# Designing an antibody against a Leucobacter Rv3235 family protein

Target, an Rv3235 family protein from Leucobacter: MVNASRKLQGATENPPVPSLTHASMSKEGAHTAQQESQQTPSTLTIRTLALNAVEAVHGIRPLEQLSRYVTGEVFERLLLQRSLRRDRKAVYRDERRIVPLPGRIVSSMPHPGKIHAAVVMHTGERSFAVVLRLEKIESRWRATELAIL

Starting antibody Fv, numbered sequentially along each chain: VH: EVQLQESGPSLVKPSQTLSLTCSVTGDSITSGFWSWIRKFPGNKLEYMGYIDGAGDTNYHPSLKSRISITRDTSKNQYYLQLNSVTTEDTATYYCARFLYDYWGQGTSVTVSS VL: DIVLTQSPATLSVTPGDSVSLSCRASQSINDLLHWYQQKSHESPRLLIKYASELESGIPSRFSGSGSGTDFTLSINSVETEDFGMYFCQQLMKYPRTFGGGTKLEIK

Predicted complex (target, then binder):
Amino acid sequence: MVNASRKLQGATENPPVPSLTHASMSKEGAHTAQQESQQTPSTLTIRTLALNAVEAVHGIRPLEQLSRYVTGEVFERLLLQRSLRRDRKAVYRDERRIVPLPGRIVSSMPHPGKIHAAVVMHTGERSFAVVLRLEKIESRWRATELAIL
Amino acid sequence: EVQLQESGPSLVKPSQTLSLTCSVTGDSITSGFWSWIRKFPGNKLEYMGYIDGAGDTNYHPSLKSRISITRDTSKNQYYLQLNSVTTEDTATYYCARFLYDYWGQGTSVTVSS
Amino acid sequence: DIVLTQSPATLSVTPGDSVSLSCRASQSINDLLHWYQQKSHESPRLLIKYASELESGIPSRFSGSGSGTDFTLSINSVETEDFGMYFCQQLMKYPRTFGGGTKLEIK
């Protein structure tokens, strides 16, 4: 399991950005986390989740920090993607550093409790999209789809 | 600060249902993924399944016909039910957070007539 | 199912020795391997994530290496509290599977 509740803030990480629920930065009990998770996520929060996912896949951010914000199926895909990028680096000795920056976001709420979003990411050499679907499930918003294109 | 604690019977008769509870403090079971794992005599560990924060489950294929993992979010507890047990289900049962960074202390279950 | 084979089954050492424990996977699992320590009457304790990442709070004498199918847990200068069982676990596929374990015991 993700050790996020003990070490959400790494010593050298960038300042934390708002989560889908704001609960990821709380050291308080479950009550506070549940309150914050009921809020409809802002475009900033969605953009931040997309950024954090890309950072996690590239090994910049602990993948465990995402377990609160995604479904098991999404987490498994990210875990595999992360392992493939690290395995490729080991085999091909790819030493390049990736510093992703989020750009434009397009989002919509086609139904109550469902958000579709696409976030453009820039790495200096390339731009690509992160596509997300978020659903409110039992009072918490979670990414039920997250694809790094 | 995250703690998991198993509870349930230590002795179950063959053909009955084994029911265990995992009580979680320091984290919400509506966030992340929550697993059951067992250790057989002889130190063989077996993943049994998980329930995620959305309530969706994943089960070991060999157990799928007789396992059920459920939860009560108001109590911050999740549960294991294993139907039609045999002596081969004798094991120490652990609950664990998804990436197995936090484990309960384990509860020993013997299936015997 | 992905089979993890740990060797040796038992490793007898004197405190202060440096040791290496092997875990081999039946197919590539990239770096998706965790290492655990389990002492008698205790639950497993996570030591190493993703083949080589030291878990917070674990002494730096523990280290992990490998990718693909061959993985190694190393303990530099074994201490008396290190004796016990060591398990590897793959996170590549469901069902998750564990190795059979290596018992580290005092010589």

All structures and binding changes here are computational predictions, not laboratory observations.

## Mutant 1

Problem: Heavy Leu99 rests against target Glu64 and Phe75, while light Ser52 grazes target Arg86. Are heavy L99F and light S52D predicted to change binding at all?

Solution: Not really, so neither is kept. Heavy Phe99 touches the same partners, and light Asp52 forms a salt bridge with target Arg86. Competition from water may make that bridge worth little.

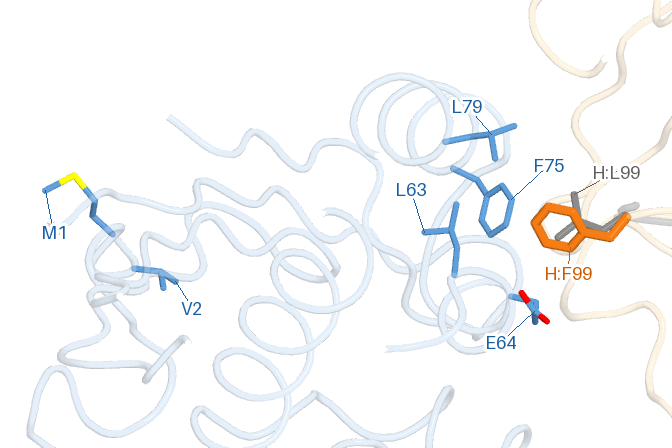
Heavy L99F near target Glu64 and Phe75, with the old side chain gray, the new one orange and target residues blue. Here and below, any dashes link polar atoms that lie close in one sampled model; the text follows the consensus of the predictions, so the two can differ.

## Mutant 2

Problem: Heavy Gly32 shares a backbone hydrogen bond with target Ser67, and heavy Phe98 contacts target Phe75. What is the predicted effect of heavy G32S and F98W on binding?

Solution: Positive, and both are carried forward. Heavy Trp98 covers target Phe75 and Glu76, while heavy Ser32 only brushes target Ser67. The antibody shifts: heavy Ser31 gains backbone hydrogen bonds to target Ser67 and Arg68, and heavy Phe33 reaches target Val70. The larger ring and the reseated loop may both contribute.

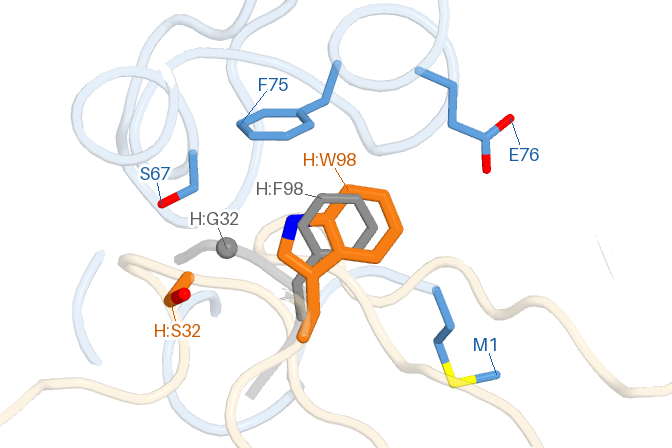
Heavy G32S and F98W near target Ser67, Phe75 and Glu76.

## Mutant 3

Problem: Heavy Gly53 hydrogen-bonds through its backbone to target Arg142, and light Tyr50 lies against target Leu79 and Arg82. After heavy G53D and light Y50Q, how well should the antibody bind?

Solution: Probably far less well than the best design so far. No reliable arrangement emerges, so contacts cannot explain it. Losing an aromatic face or a flexible glycine could be responsible.

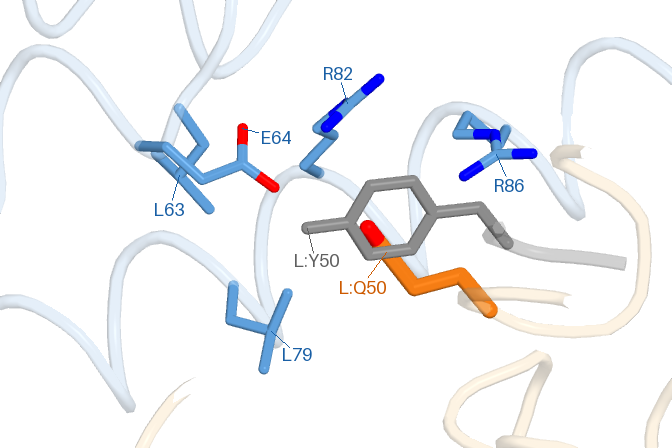
Light Y50Q near target Leu79, Arg82 and Arg86.

## Mutant 4

Problem: Light Tyr50 covers target Leu79 and Arg82, and light Met92 meets target Leu80. Do light Y50L and M92L alter predicted binding?

Solution: Yes, they weaken it greatly. Both leucines merely skim the target, and several heavy-chain contacts disappear. This target helix seems to need reach and shape as well as hydrophobicity.

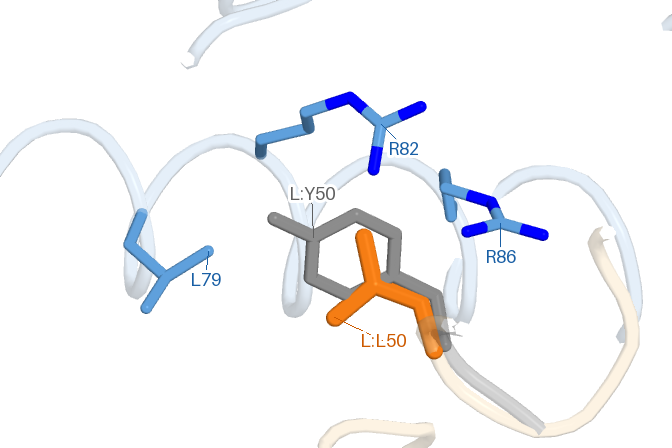
Light Y50L near target Leu79, Arg82 and Arg86.

## Mutant 5

Problem: Heavy Ala54 touches target Ile137, and light Leu32 sits against target Leu79 and Ser83. How would you sum up the predicted effect of heavy A54N and light L32F?

Solution: Strongly negative. The complex cannot be modelled with confidence. Both side chains grow, so crowding is plausible, but the cause is unresolved.

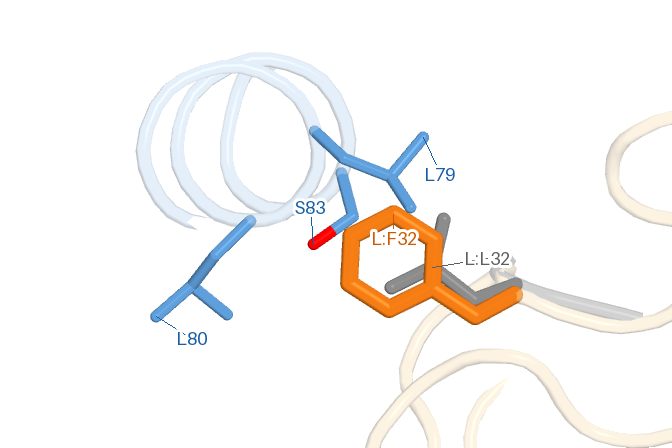
Light L32F near target Leu79, Leu80 and Ser83.

## Mutant 6

Problem: Heavy Gly55 has no lasting target contact, while light Asn30 hydrogen-bonds to target Ser83. After heavy G55H and light N30D, what binding is expected?

Solution: Probably much weaker than before. Heavy His55 hydrogen-bonds to target Glu138. Light Asp30 loses the bond to target Ser83, though light Asp31 gains one. The adjacent negative charges or the lost glycine may outweigh these gains.

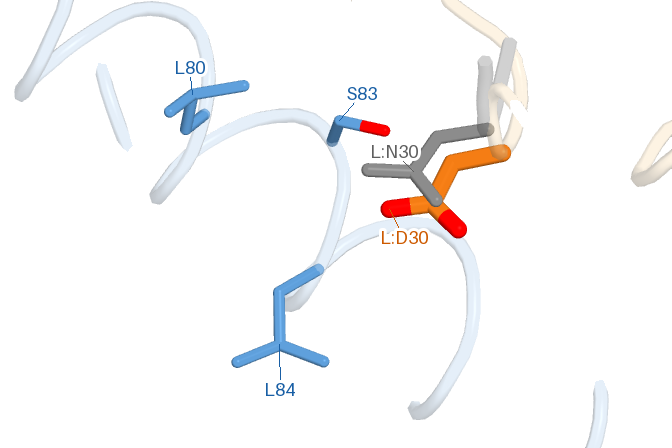
Light N30D near target Leu80, Ser83 and Leu84.

## Mutant 7

Problem: The backbone of heavy Thr30 hydrogen-bonds to target Arg142, and heavy Leu99 contacts target Glu64 and Phe75. Do heavy T30W and L99V make any difference to predicted binding?

Solution: Hardly any, and both are set aside. Heavy Trp30 keeps the backbone bond and touches target Gln34, Ser37 and Arg140, while the shorter heavy Val99 loses steady contact. Gain and loss may cancel, or both may be minor.

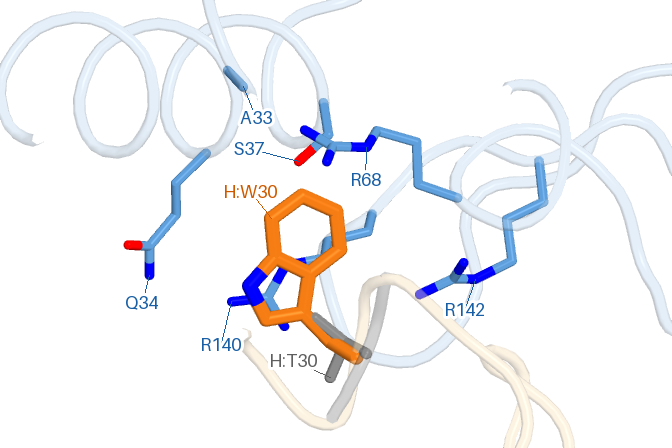
Heavy T30W near target Gln34, Ser37, Arg140 and Arg142.

## Mutant 8

Problem: Heavy Ala54 meets target Ile137, and light Leu91 just reaches target Leu79. What is the modelled effect of heavy A54G and light L91K?

Solution: Neutral, so the best design so far stands. Heavy Gly54 grazes target Ile137 and Arg142, and light Lys91 grazes target Leu79. Neither original side chain appears essential.

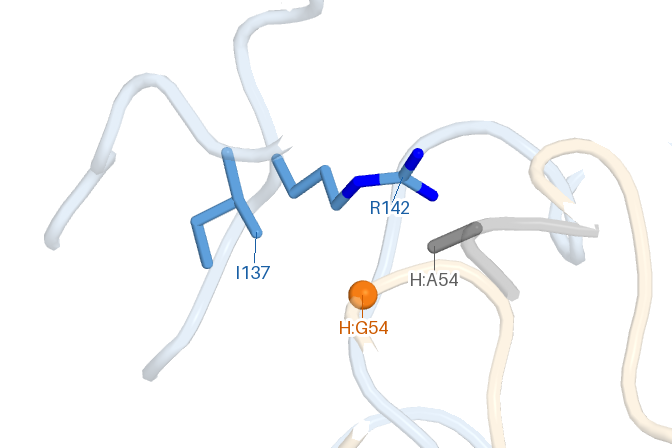
Heavy A54G near target Ile137 and Arg142.

## Mutant 9

Problem: Heavy Phe33 nestles among target Ser67, Val70, Thr71, Gly72 and Phe75, and heavy Gly53 bonds to target Arg142. With heavy F33Y and G53S, how well should the antibody bind?

Solution: Probably less well. Both new residues hydrogen-bond to the target backbone at Ser67 and Val70, and heavy Ser53 adds a bond to target Arg142. Burying hydroxyl groups means stripping away their water, which may cost more than these bonds return.

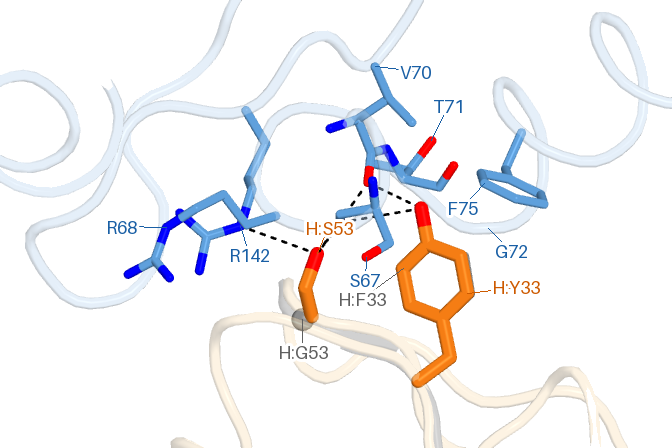
Heavy F33Y and G53S near target Ser67, Val70, Thr71 and Arg142.

## Mutant 10

Problem: Heavy Ser32 brushes target Ser67, while heavy Tyr50 contacts target Gly72 and hydrogen-bonds to target Glu76. Do heavy S32T and Y50E affect computed binding?

Solution: Yes, they weaken it sharply, leaving no dependable structure to inspect. One possibility is that heavy Glu50 both removes a useful ring and repels target Glu73 and Glu76.

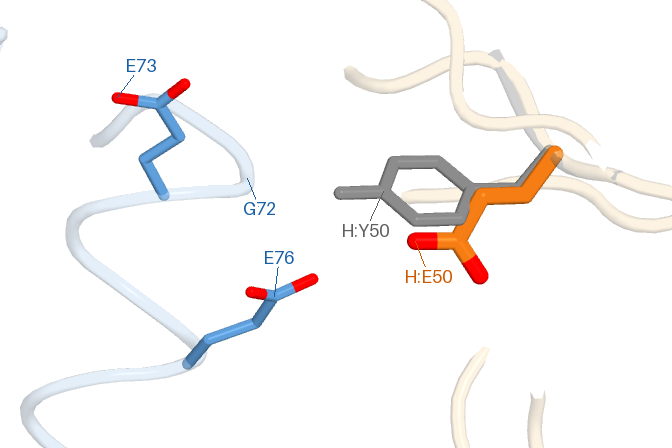
Heavy Y50E near target Gly72, Glu73 and Glu76.

## Mutant 11

Problem: Heavy Ser31 makes backbone hydrogen bonds to target Ser67 and Arg68, and heavy Asp52 bonds to the backbone of target Gly72. Briefly, what is the predicted effect of heavy S31Y and D52N?

Solution: Very negative. Heavy Tyr31 now bonds to target Arg140, and heavy Asn52 to target Glu73. The antibody shifts, pulling heavy Phe33 off target Ser67, Val70 and Phe75 and bringing heavy Asp56 near the like-charged target Glu73. The new bonds probably cannot repay that disruption.

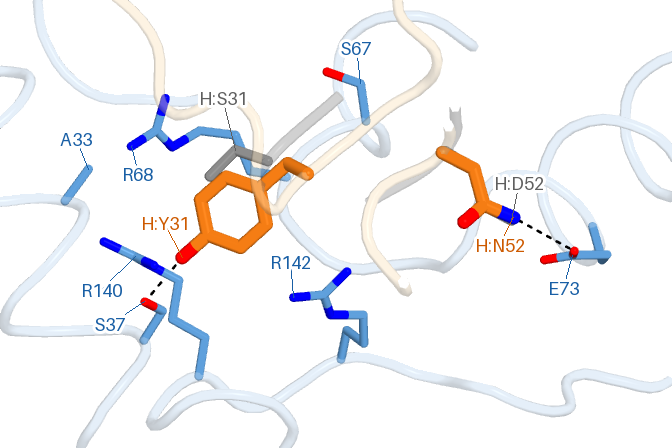
Heavy S31Y and D52N near target Ser67, Arg68, Glu73 and Arg140.

## Mutant 12

Problem: Heavy Gly53 bonds to target Arg142, while heavy Gly55 makes no steady contact. After heavy G53Y and G55L, how good is the predicted binding?

Solution: Probably poorer than before. Heavy Tyr53 leans on target Arg142 and bonds to the backbone of target Val70, while heavy Leu55 skims target Glu138. Heavy Ser31 loses its bonds to target Ser67 and Arg68, suggesting that bulk here unseats the neighboring loop.

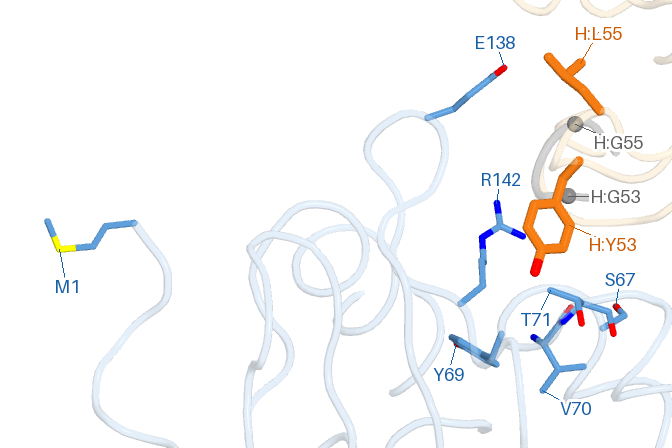
Heavy G53Y and G55L near target Val70, Glu138 and Arg142.

## Mutant 13

Problem: Heavy Ala54 contacts target Ile137, and light Asp31 contacts target Ser83. Are heavy A54E and light D31Q expected to do anything to binding?

Solution: Yes, they weaken it severely. Without a trustworthy structure, the reason is uncertain. Heavy position 54 may lack room, since it accepts glycine but asparagine also accompanies a large loss.

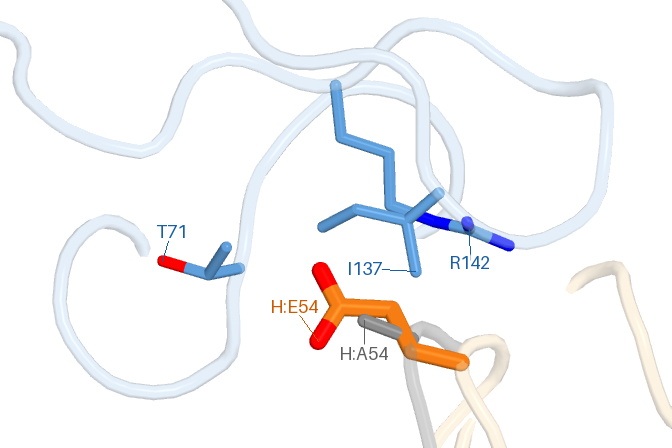
Heavy A54E near target Thr71, Ile137 and Arg142.

## Mutant 14

Problem: Light Leu91 grazes target Leu79, and light Tyr94 touches and hydrogen-bonds to target Glu76. What verdict describes the predicted effect of light L91V and Y94S?

Solution: Neutral, and neither is retained. Light Val91 still grazes target Leu79, while light Ser94 has no steady partner. The tyrosine's bond apparently contributes little.

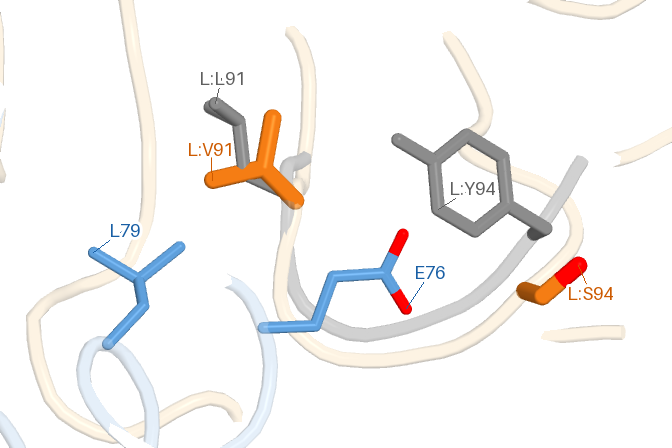
Light L91V and Y94S near target Glu76 and Leu79.

## Mutant 15

Problem: Heavy Ser31 holds target Ser67 and Arg68 through its backbone, while heavy Asp56 has no stable contact. After heavy S31D and D56N, how well should the antibody bind?

Solution: Probably better, and both are carried forward. Heavy Asp31 keeps the backbone bonds and adds a salt bridge with target Arg140. Heavy Asn56 brushes target Thr71 and removes a charge near an acidic patch. Either change could help, as both seem to improve the charge match.

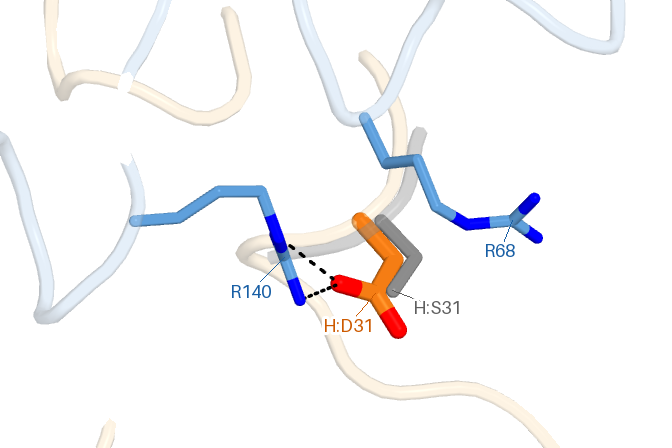
Heavy S31D near target Arg68 and Arg140.

## Mutant 16

Problem: Heavy Phe33 spans target Ser67, Val70, Thr71, Gly72 and Phe75, and heavy Tyr50 rests on target Gly72. Do heavy F33E and Y50V change predicted binding?

Solution: Yes, they weaken it greatly. The antibody docks differently, with both new residues against target Leu80 and heavy Glu33 forming a salt bridge with target Arg77. The two rings probably help anchor the earlier arrangement.

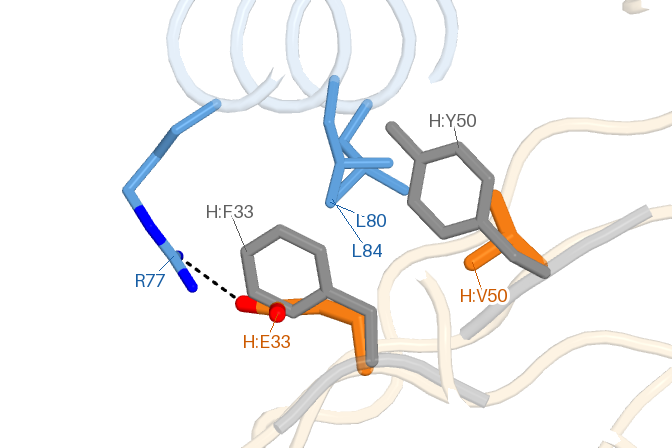
Heavy F33E and Y50V near target Arg77, Leu80 and Leu84.

## What this target wants

The best design overall is mutant 15, carrying heavy S31D, G32S, D56N and F98W. It is predicted to bind far better than the starting antibody, with a confidently modelled interface.

Final sequence: VH: EVQLQESGPSLVKPSQTLSLTCSVTGDSITDSFWSWIRKFPGNKLEYMGYIDGAGNTNYHPSLKSRISITRDTSKNQYYLQLNSVTTEDTATYYCARWLYDYWGQGTSVTVSS VL: DIVLTQSPATLSVTPGDSVSLSCRASQSINDLLHWYQQKSHESPRLLIKYASELESGIPSRFSGSGSGTDFTLSINSVETEDFGMYFCQQLMKYPRTFGGGTKLEIK

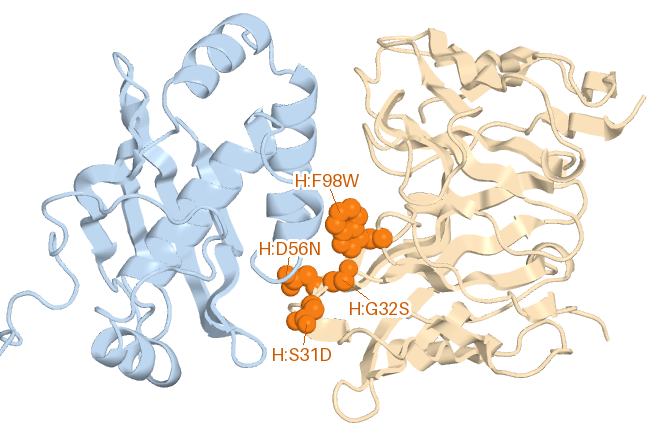
The final complex, with the target pale blue, the antibody pale orange and mutated side chains as orange spheres.

The predictions favor aromatic residues at heavy 33, 50 and 98, covering the target surface from Ser67 to Phe75. They also favor heavy Asp31 beside target Arg140, heavy Asp52 at target Gly72, and neutral heavy Asn56. Heavy positions 53 to 55 seem best kept small, with glycine at 53 and 55.

Along the target helix from Leu79 to Ser83, the favored light residues are aromatic Tyr50, hydrophobic Leu32 and Met92, and polar Asn30 and Asp31. Heavy 30 and 99 and light 52, 91 and 94 look more tolerant.

Because the mutations come in pairs, these preferences remain inferences. The predictions argue against removing the central rings, adding negative charge near target Glu73 and Glu76, or gaining hydrogen bonds at the expense of a close fit.